The target is RS21-C6, a bacterial protein, and the sequence used here may be a single domain of it. Its site is formed mostly by helices, which present a group of aromatic side chains alongside many acidic ones.

Target sequence: MNTLKENPTLADLQSQVKEFCEERGWNKNSNLVILSGLVEELGELTRAMRDYRGEWEQDGKESKKGQKHHLEGEFADVLNYLLDLANYFDIDLEKAYREKWEINQTRKWNNENKT

The binder is a nanobody of 124 residues, starting from this sequence: QVQLVESGGGLVQPGGSLRLSCAASGFTVSRYTMAWFRQAPGKEREGVSWLLKGSGRTTYVDSVKDRFTISRHNANNTVYLQMNMLKPEDTAIYYCAATRSAFFPDGEKDFDYWGQGTQVTVSS

Residues are numbered sequentially along each chain, without an antibody numbering scheme. All structures and outcomes here are computed predictions, untested by experiment.

In the starting complex, the binder's CDR3 loop sets F103 against target V17, F20, N80 and Y81, with F104 alongside, while its D106 forms a salt bridge with target R24. From CDR2, L52, R57 and T59 gather around target W26, and K53 pairs with target E41. CDR1 adds a salt bridge from R31 to target E44.

The first variant carries the binder replacement T58K, and predicted binding is essentially unchanged. Threonine and lysine both make a backbone hydrogen bond to target W26, a contact that probably depends little on the side chain. The starting design is kept.

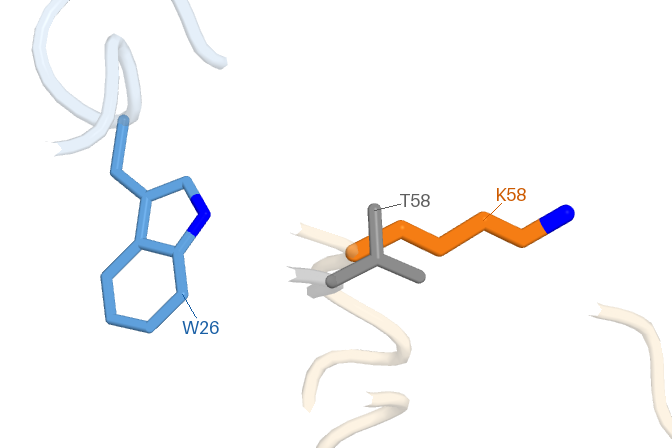
T58K beside target W26, with the old side chain in gray, the new one in orange and the target in blue. These views use one predicted model apiece and draw its polar contacts as dashes; a bond that most other predictions lack is treated as absent in the text.

R57M, also in CDR2, is predicted to be harmful. The arginine lies against target W26, hydrogen-bonds to N29 and forms a salt bridge with D84. Methionine is long and flexible but lacks the charged, hydrogen-donating tip, which may be why the variant cannot be placed reliably on the target.

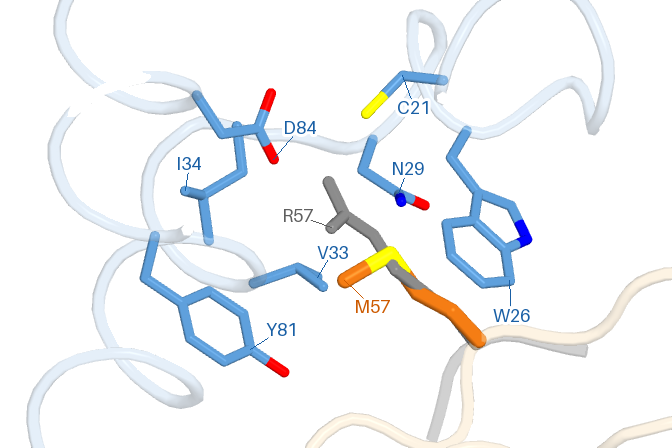
R57M with surrounding target residues, including W26, N29 and D84.

Made together, L52F and G54N are predicted to be harmless but bring no gain. Binder F52 keeps leucine's contact with target W26 and also reaches F20. Where glycine only grazed target S36 and E40, N54 rests against E40 and hydrogen-bonds to E41. Other contacts come and go, and the loss of the hydrogen bond from binder R57 to target N29 may help offset the additions. Neither replacement is kept.

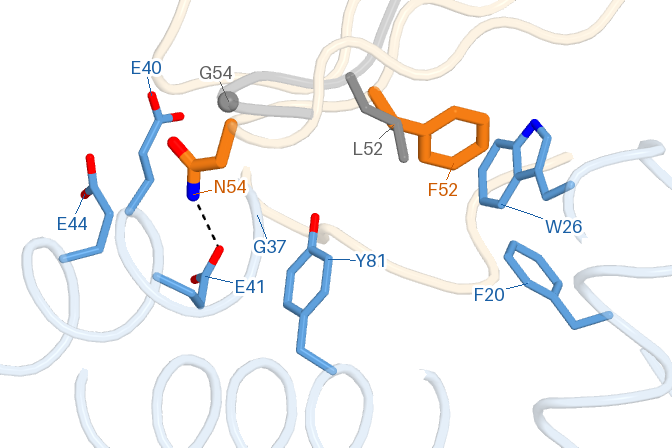
L52F and G54N near target F20, W26, E40 and E41.

With R57I, the design ranks worse. Its binding position is uncertain, so no new contacts can be described. A short, branched hydrocarbon cannot reproduce arginine's polar bonds to target N29 and D84, and that is the likely cost, as with methionine.

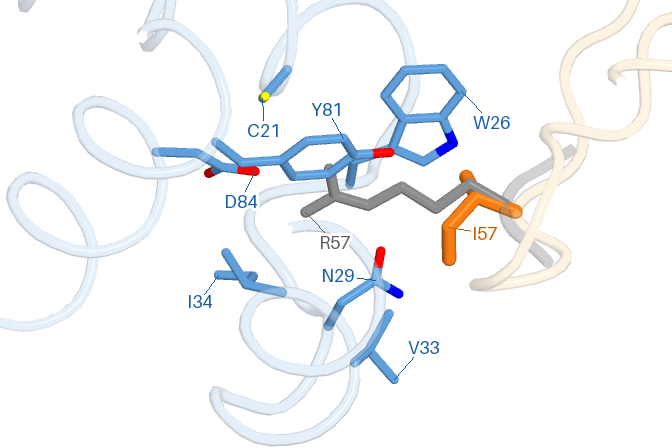
R57I laid onto the earlier design's pose, near target W26, N29 and D84.

G54S comes out ahead in the prediction. In place of a glycine that hardly reaches the target, serine fits against target G37, E40 and E41 and forms a hydrogen bond with E41. Because G37 has no side chain, the helix plausibly leaves room here for a small group, and a hydroxyl suits the neighboring carboxylate. This variant becomes the best design so far.

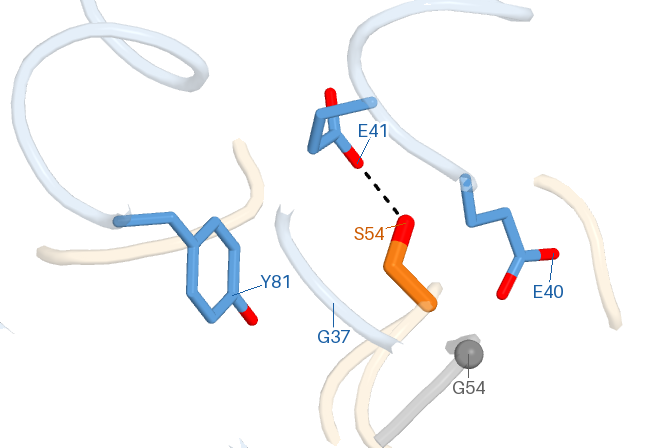
G54S among target G37, E40, E41 and Y81.

Adding L52W and T58W to that design greatly improves predicted binding. The direct partners stay the same: binder residue 52 lies against target W26, and residue 58 keeps its backbone hydrogen bond to it. Nearby, however, binder K53 and S55 gain backbone hydrogen bonds to target Y81 and S54 gains contact with it, while binder T59 loses touch with W26. The larger rings may settle CDR2 more closely around Y81, though neither can be credited alone. Both are carried forward with S54 in the best design so far.

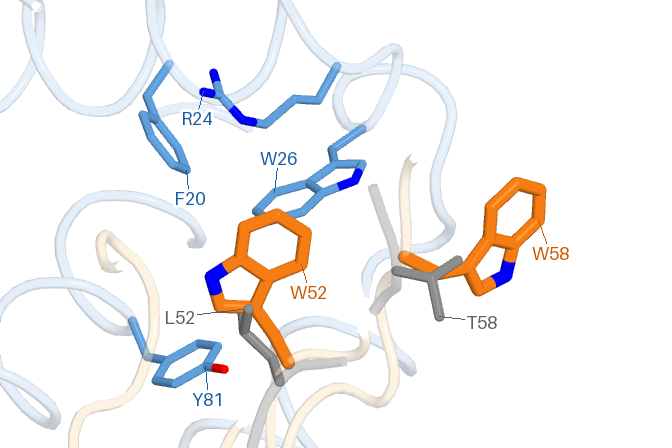
L52W and T58W with target F20, R24, W26 and Y81.

S54R is predicted to be very harmful. Serine sits against target G37, E41 and Y81 and hydrogen-bonds to E41, whereas the arginine variant finds no dependable placement. A positive charge might seem suited to the nearby glutamates, but the space is probably too tight for so long a side chain.

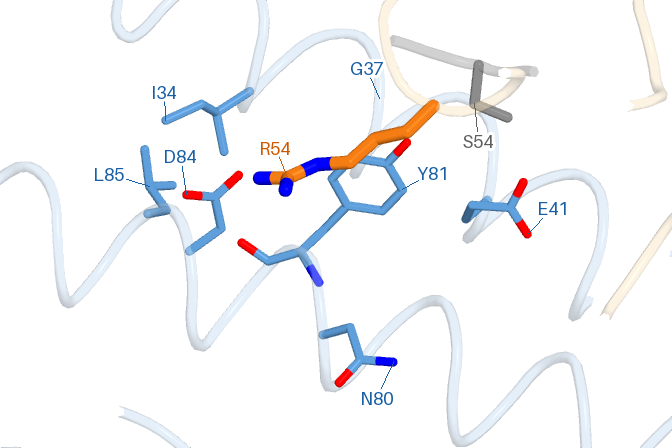
S54R laid onto the earlier design's pose, near target G37, E41, Y81 and D84.

The R57H variant falls far behind in the prediction. In the best design so far, arginine touches target W26 and V33 while bonding to N29 and D84; with histidine, the modelled complex is uncertain. Histidine is shorter and mostly neutral, so it presumably supplies neither the reach nor the charge.

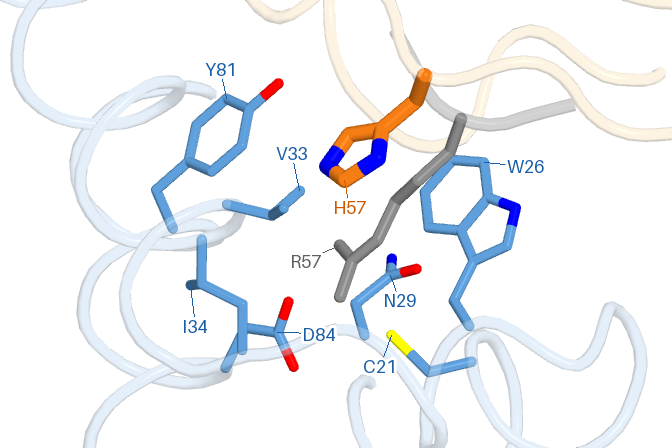
R57H with target W26, N29, V33 and D84.

Combining K53L in CDR2 with F104I in CDR3 sharply reduces predicted binding. Binder K53 forms salt bridges with target E41 and E74 and a backbone hydrogen bond to Y81, while binder F104 lies against Q16, V17, F20 and N80. The variant has no trustworthy arrangement on the target. Losing the charge, the aromatic ring or both could be responsible.

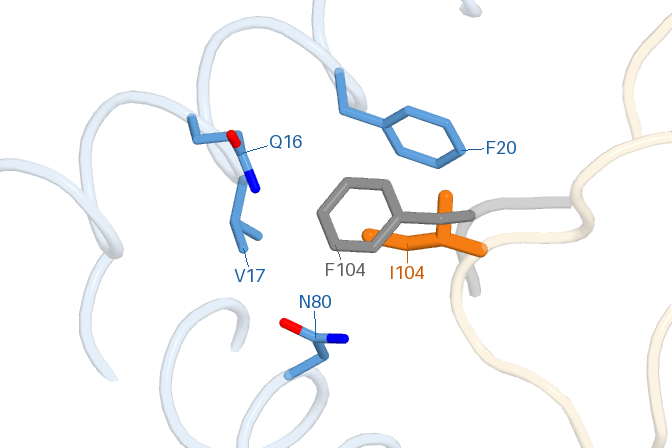
F104I beside target Q16, V17, F20 and N80.

The pair S55R and D106A ranks far worse. Binder S55 nestles against target Y81 and hydrogen-bonds to it, and binder D106 pairs with target R24. Arginine may crowd the tyrosine, while alanine cannot form the salt bridge. The variant's position is unresolved, and this comparison cannot separate the two effects.

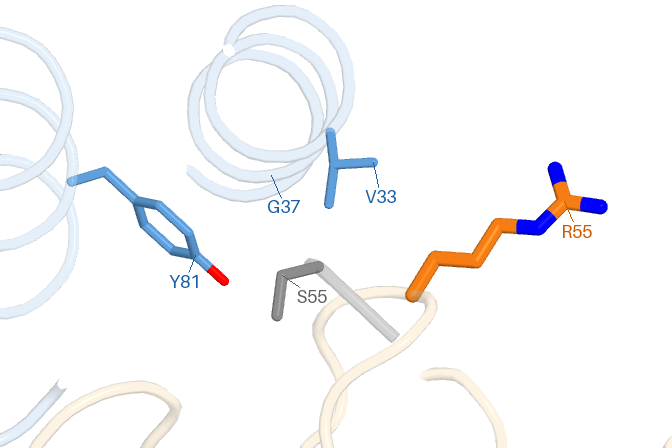
S55R near target V33, G37 and Y81.

A variant with S54R and S101E is predicted to bind much more weakly. It gives up the close fit of binder S54 at target E41 and Y81, and its own contacts cannot be assigned with confidence. Binder S101 only brushes target D77, where a glutamate could be repelled. Since S54R alone is already very harmful in the prediction, little can be concluded about S101E.

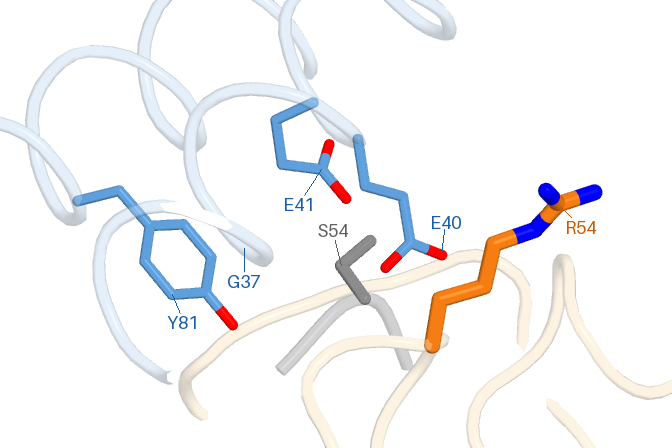
S54R with target G37, E40, E41 and Y81.

With S54H, predicted binding is greatly reduced. Histidine leaves serine's place by target G37, E41 and Y81 and instead meets E40 and E44, hydrogen-bonding to E44. The neighboring binder S55 also loses its hydrogen bonds to Y81. The ring appears too bulky for the original niche, and its new bond seems a poor exchange for the loop's hold on the tyrosine.

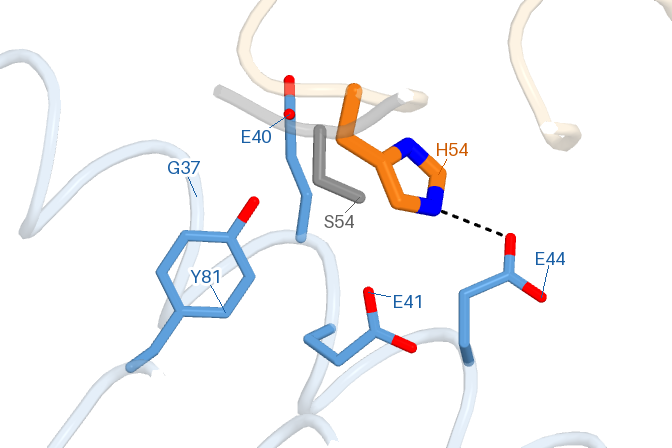
S54H among target G37, E40, E41, E44 and Y81.

In CDR3, F103L comes out far behind in the prediction. Phenylalanine is surrounded by target V17, F20, C21, N80, Y81 and D84, but leucine reaches only A76 and N80. Although some contacts appear elsewhere, binder K53, R57 and R100 lose their respective bonds to target E74, N29 and E62. Hydrophobic character alone seems insufficient: the broad, flat ring probably fills a pocket and helps position the rest of the binder.

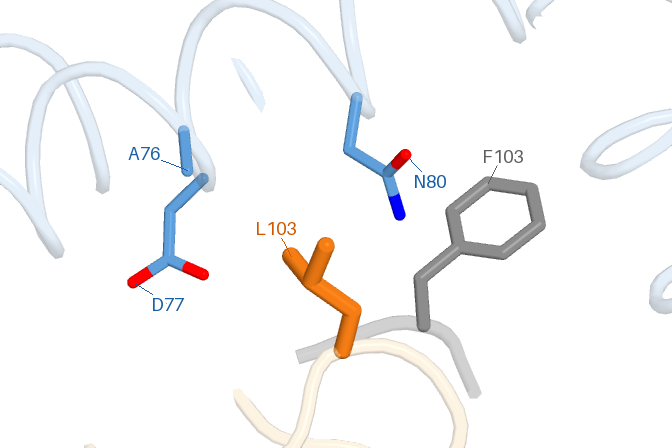
F103L with the old binder laid onto the new pose, near target A76, D77 and N80.

R57K together with W58F is predicted to be strongly harmful. The contacts of binder R57 with target W26, N29, V33 and D84, and the backbone bond of binder W58 to W26, give way to an ill-defined complex. Lysine keeps the charge but lacks arginine's flat guanidinium group, which can lie on a ring while donating hydrogen bonds. The other replacements at 57 make it the likelier cause, although W58F may contribute.

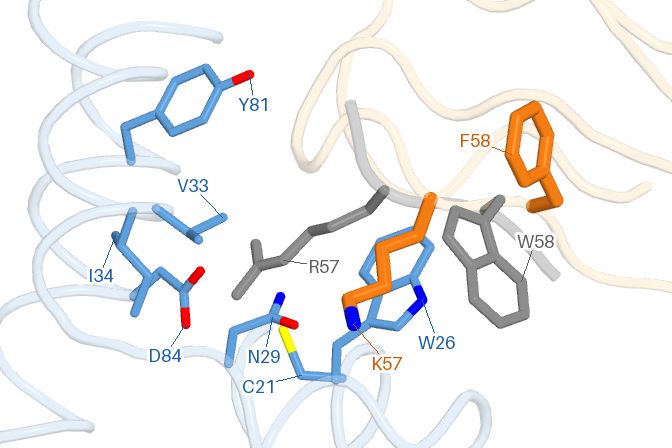
R57K and W58F with target W26, N29, V33 and D84.

T59Y is predicted to be helpful. Both threonine and tyrosine rest against target R24, so the contacts do not explain the gain by themselves. An aromatic ring may simply offer the arginine a broader face. Y59 joins W52, S54 and W58 in the best design so far.

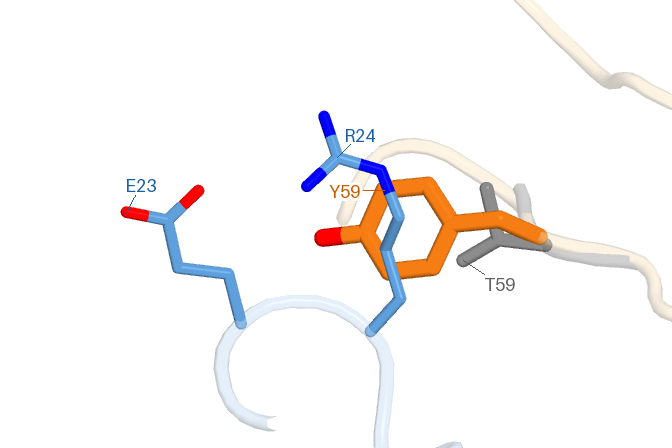
T59Y beside target E23 and R24.

Against this new background, S55D ranks worse. Aspartate touches target Y81 and hydrogen-bonds to it just as serine does, so no lost contact accounts for the result. The penalty may come from partly burying a negative charge near an already acidic surface. Serine is retained.

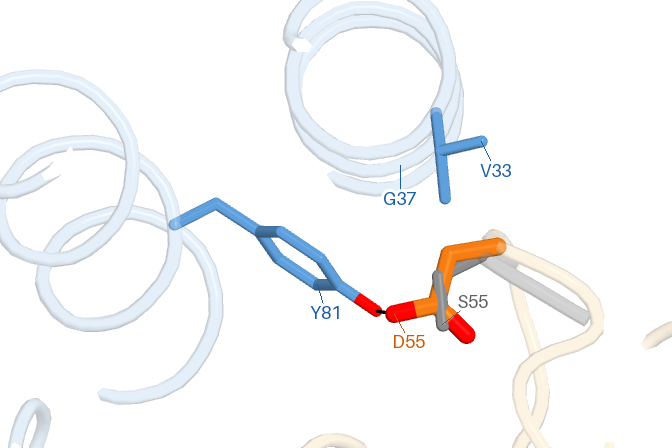
S55D near target V33, G37 and Y81.

D106M leaves predicted binding about the same. The binder's salt bridge to target R24 is exchanged for nonpolar contact with F20 and R24. Either the two interactions are of similar value or this position contributes little, and the replacement is not adopted.

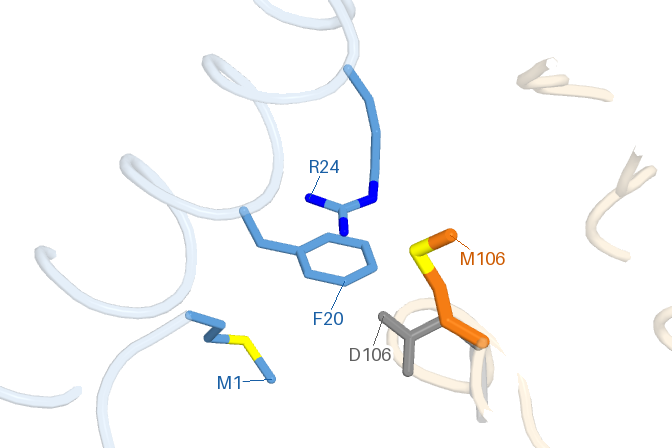
D106M with target M1, F20 and R24.

D106N is predicted to be harmless, with no clear benefit. Asparagine makes a neutral hydrogen bond to target R24 in place of the salt bridge, so the charge appears dispensable. This also casts suspicion on S55R in its earlier pairing with D106A, though alanine is untested alone. The binder keeps D106.

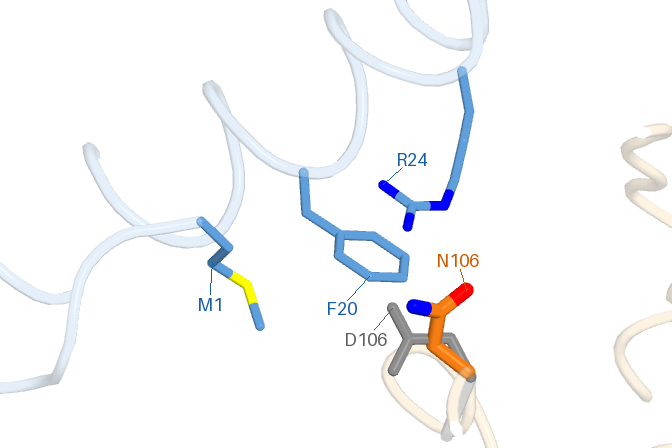
D106N with target M1, F20 and R24.

The best design overall carries L52W, G54S, T58W and T59Y, all in CDR2. It ranks far better than the starting design, and its interface is predicted with confidence.

Final sequence: QVQLVESGGGLVQPGGSLRLSCAASGFTVSRYTMAWFRQAPGKEREGVSWLWKSSGRWYYVDSVKDRFTISRHNANNTVYLQMNMLKPEDTAIYYCAATRSAFFPDGEKDFDYWGQGTQVTVSS

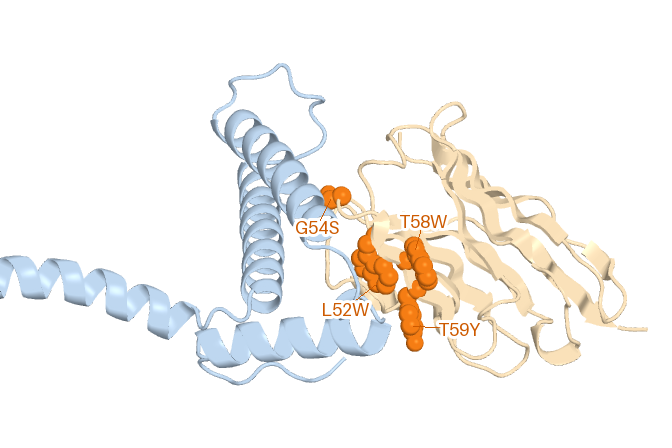
The whole final complex, with the target in pale blue, the binder in pale orange and the side chains that differ from the start as orange spheres.

For this target, the predictions favor a binder that fits closely around the aromatic residues F20, W26 and Y81 and meets the surrounding carboxylates with well-placed positive charges. The clearest anchors on the binder are arginine at 57, which spans target W26, N29 and D84, and phenylalanine at 103, which sits among V17, F20 and Y81. Binder K53 and F104 also look worth keeping, although their evidence comes from a joint replacement. Large aromatic side chains are favored in CDR2, with tryptophans at 52 and 58, supported as a pair, and tyrosine at 59 against target R24. At binder positions 54 and 55, the preference is for serine, small enough to fit and able to hydrogen-bond to target E41 and Y81, respectively.

The predictions disfavor arginine or histidine at binder position 54, an acidic and possibly a bulky residue at 55, leucine in place of the ring at 103, and every tested substitute for R57. Binder position 106 is more forgiving, accepting aspartate, asparagine or methionine with little change in predicted binding.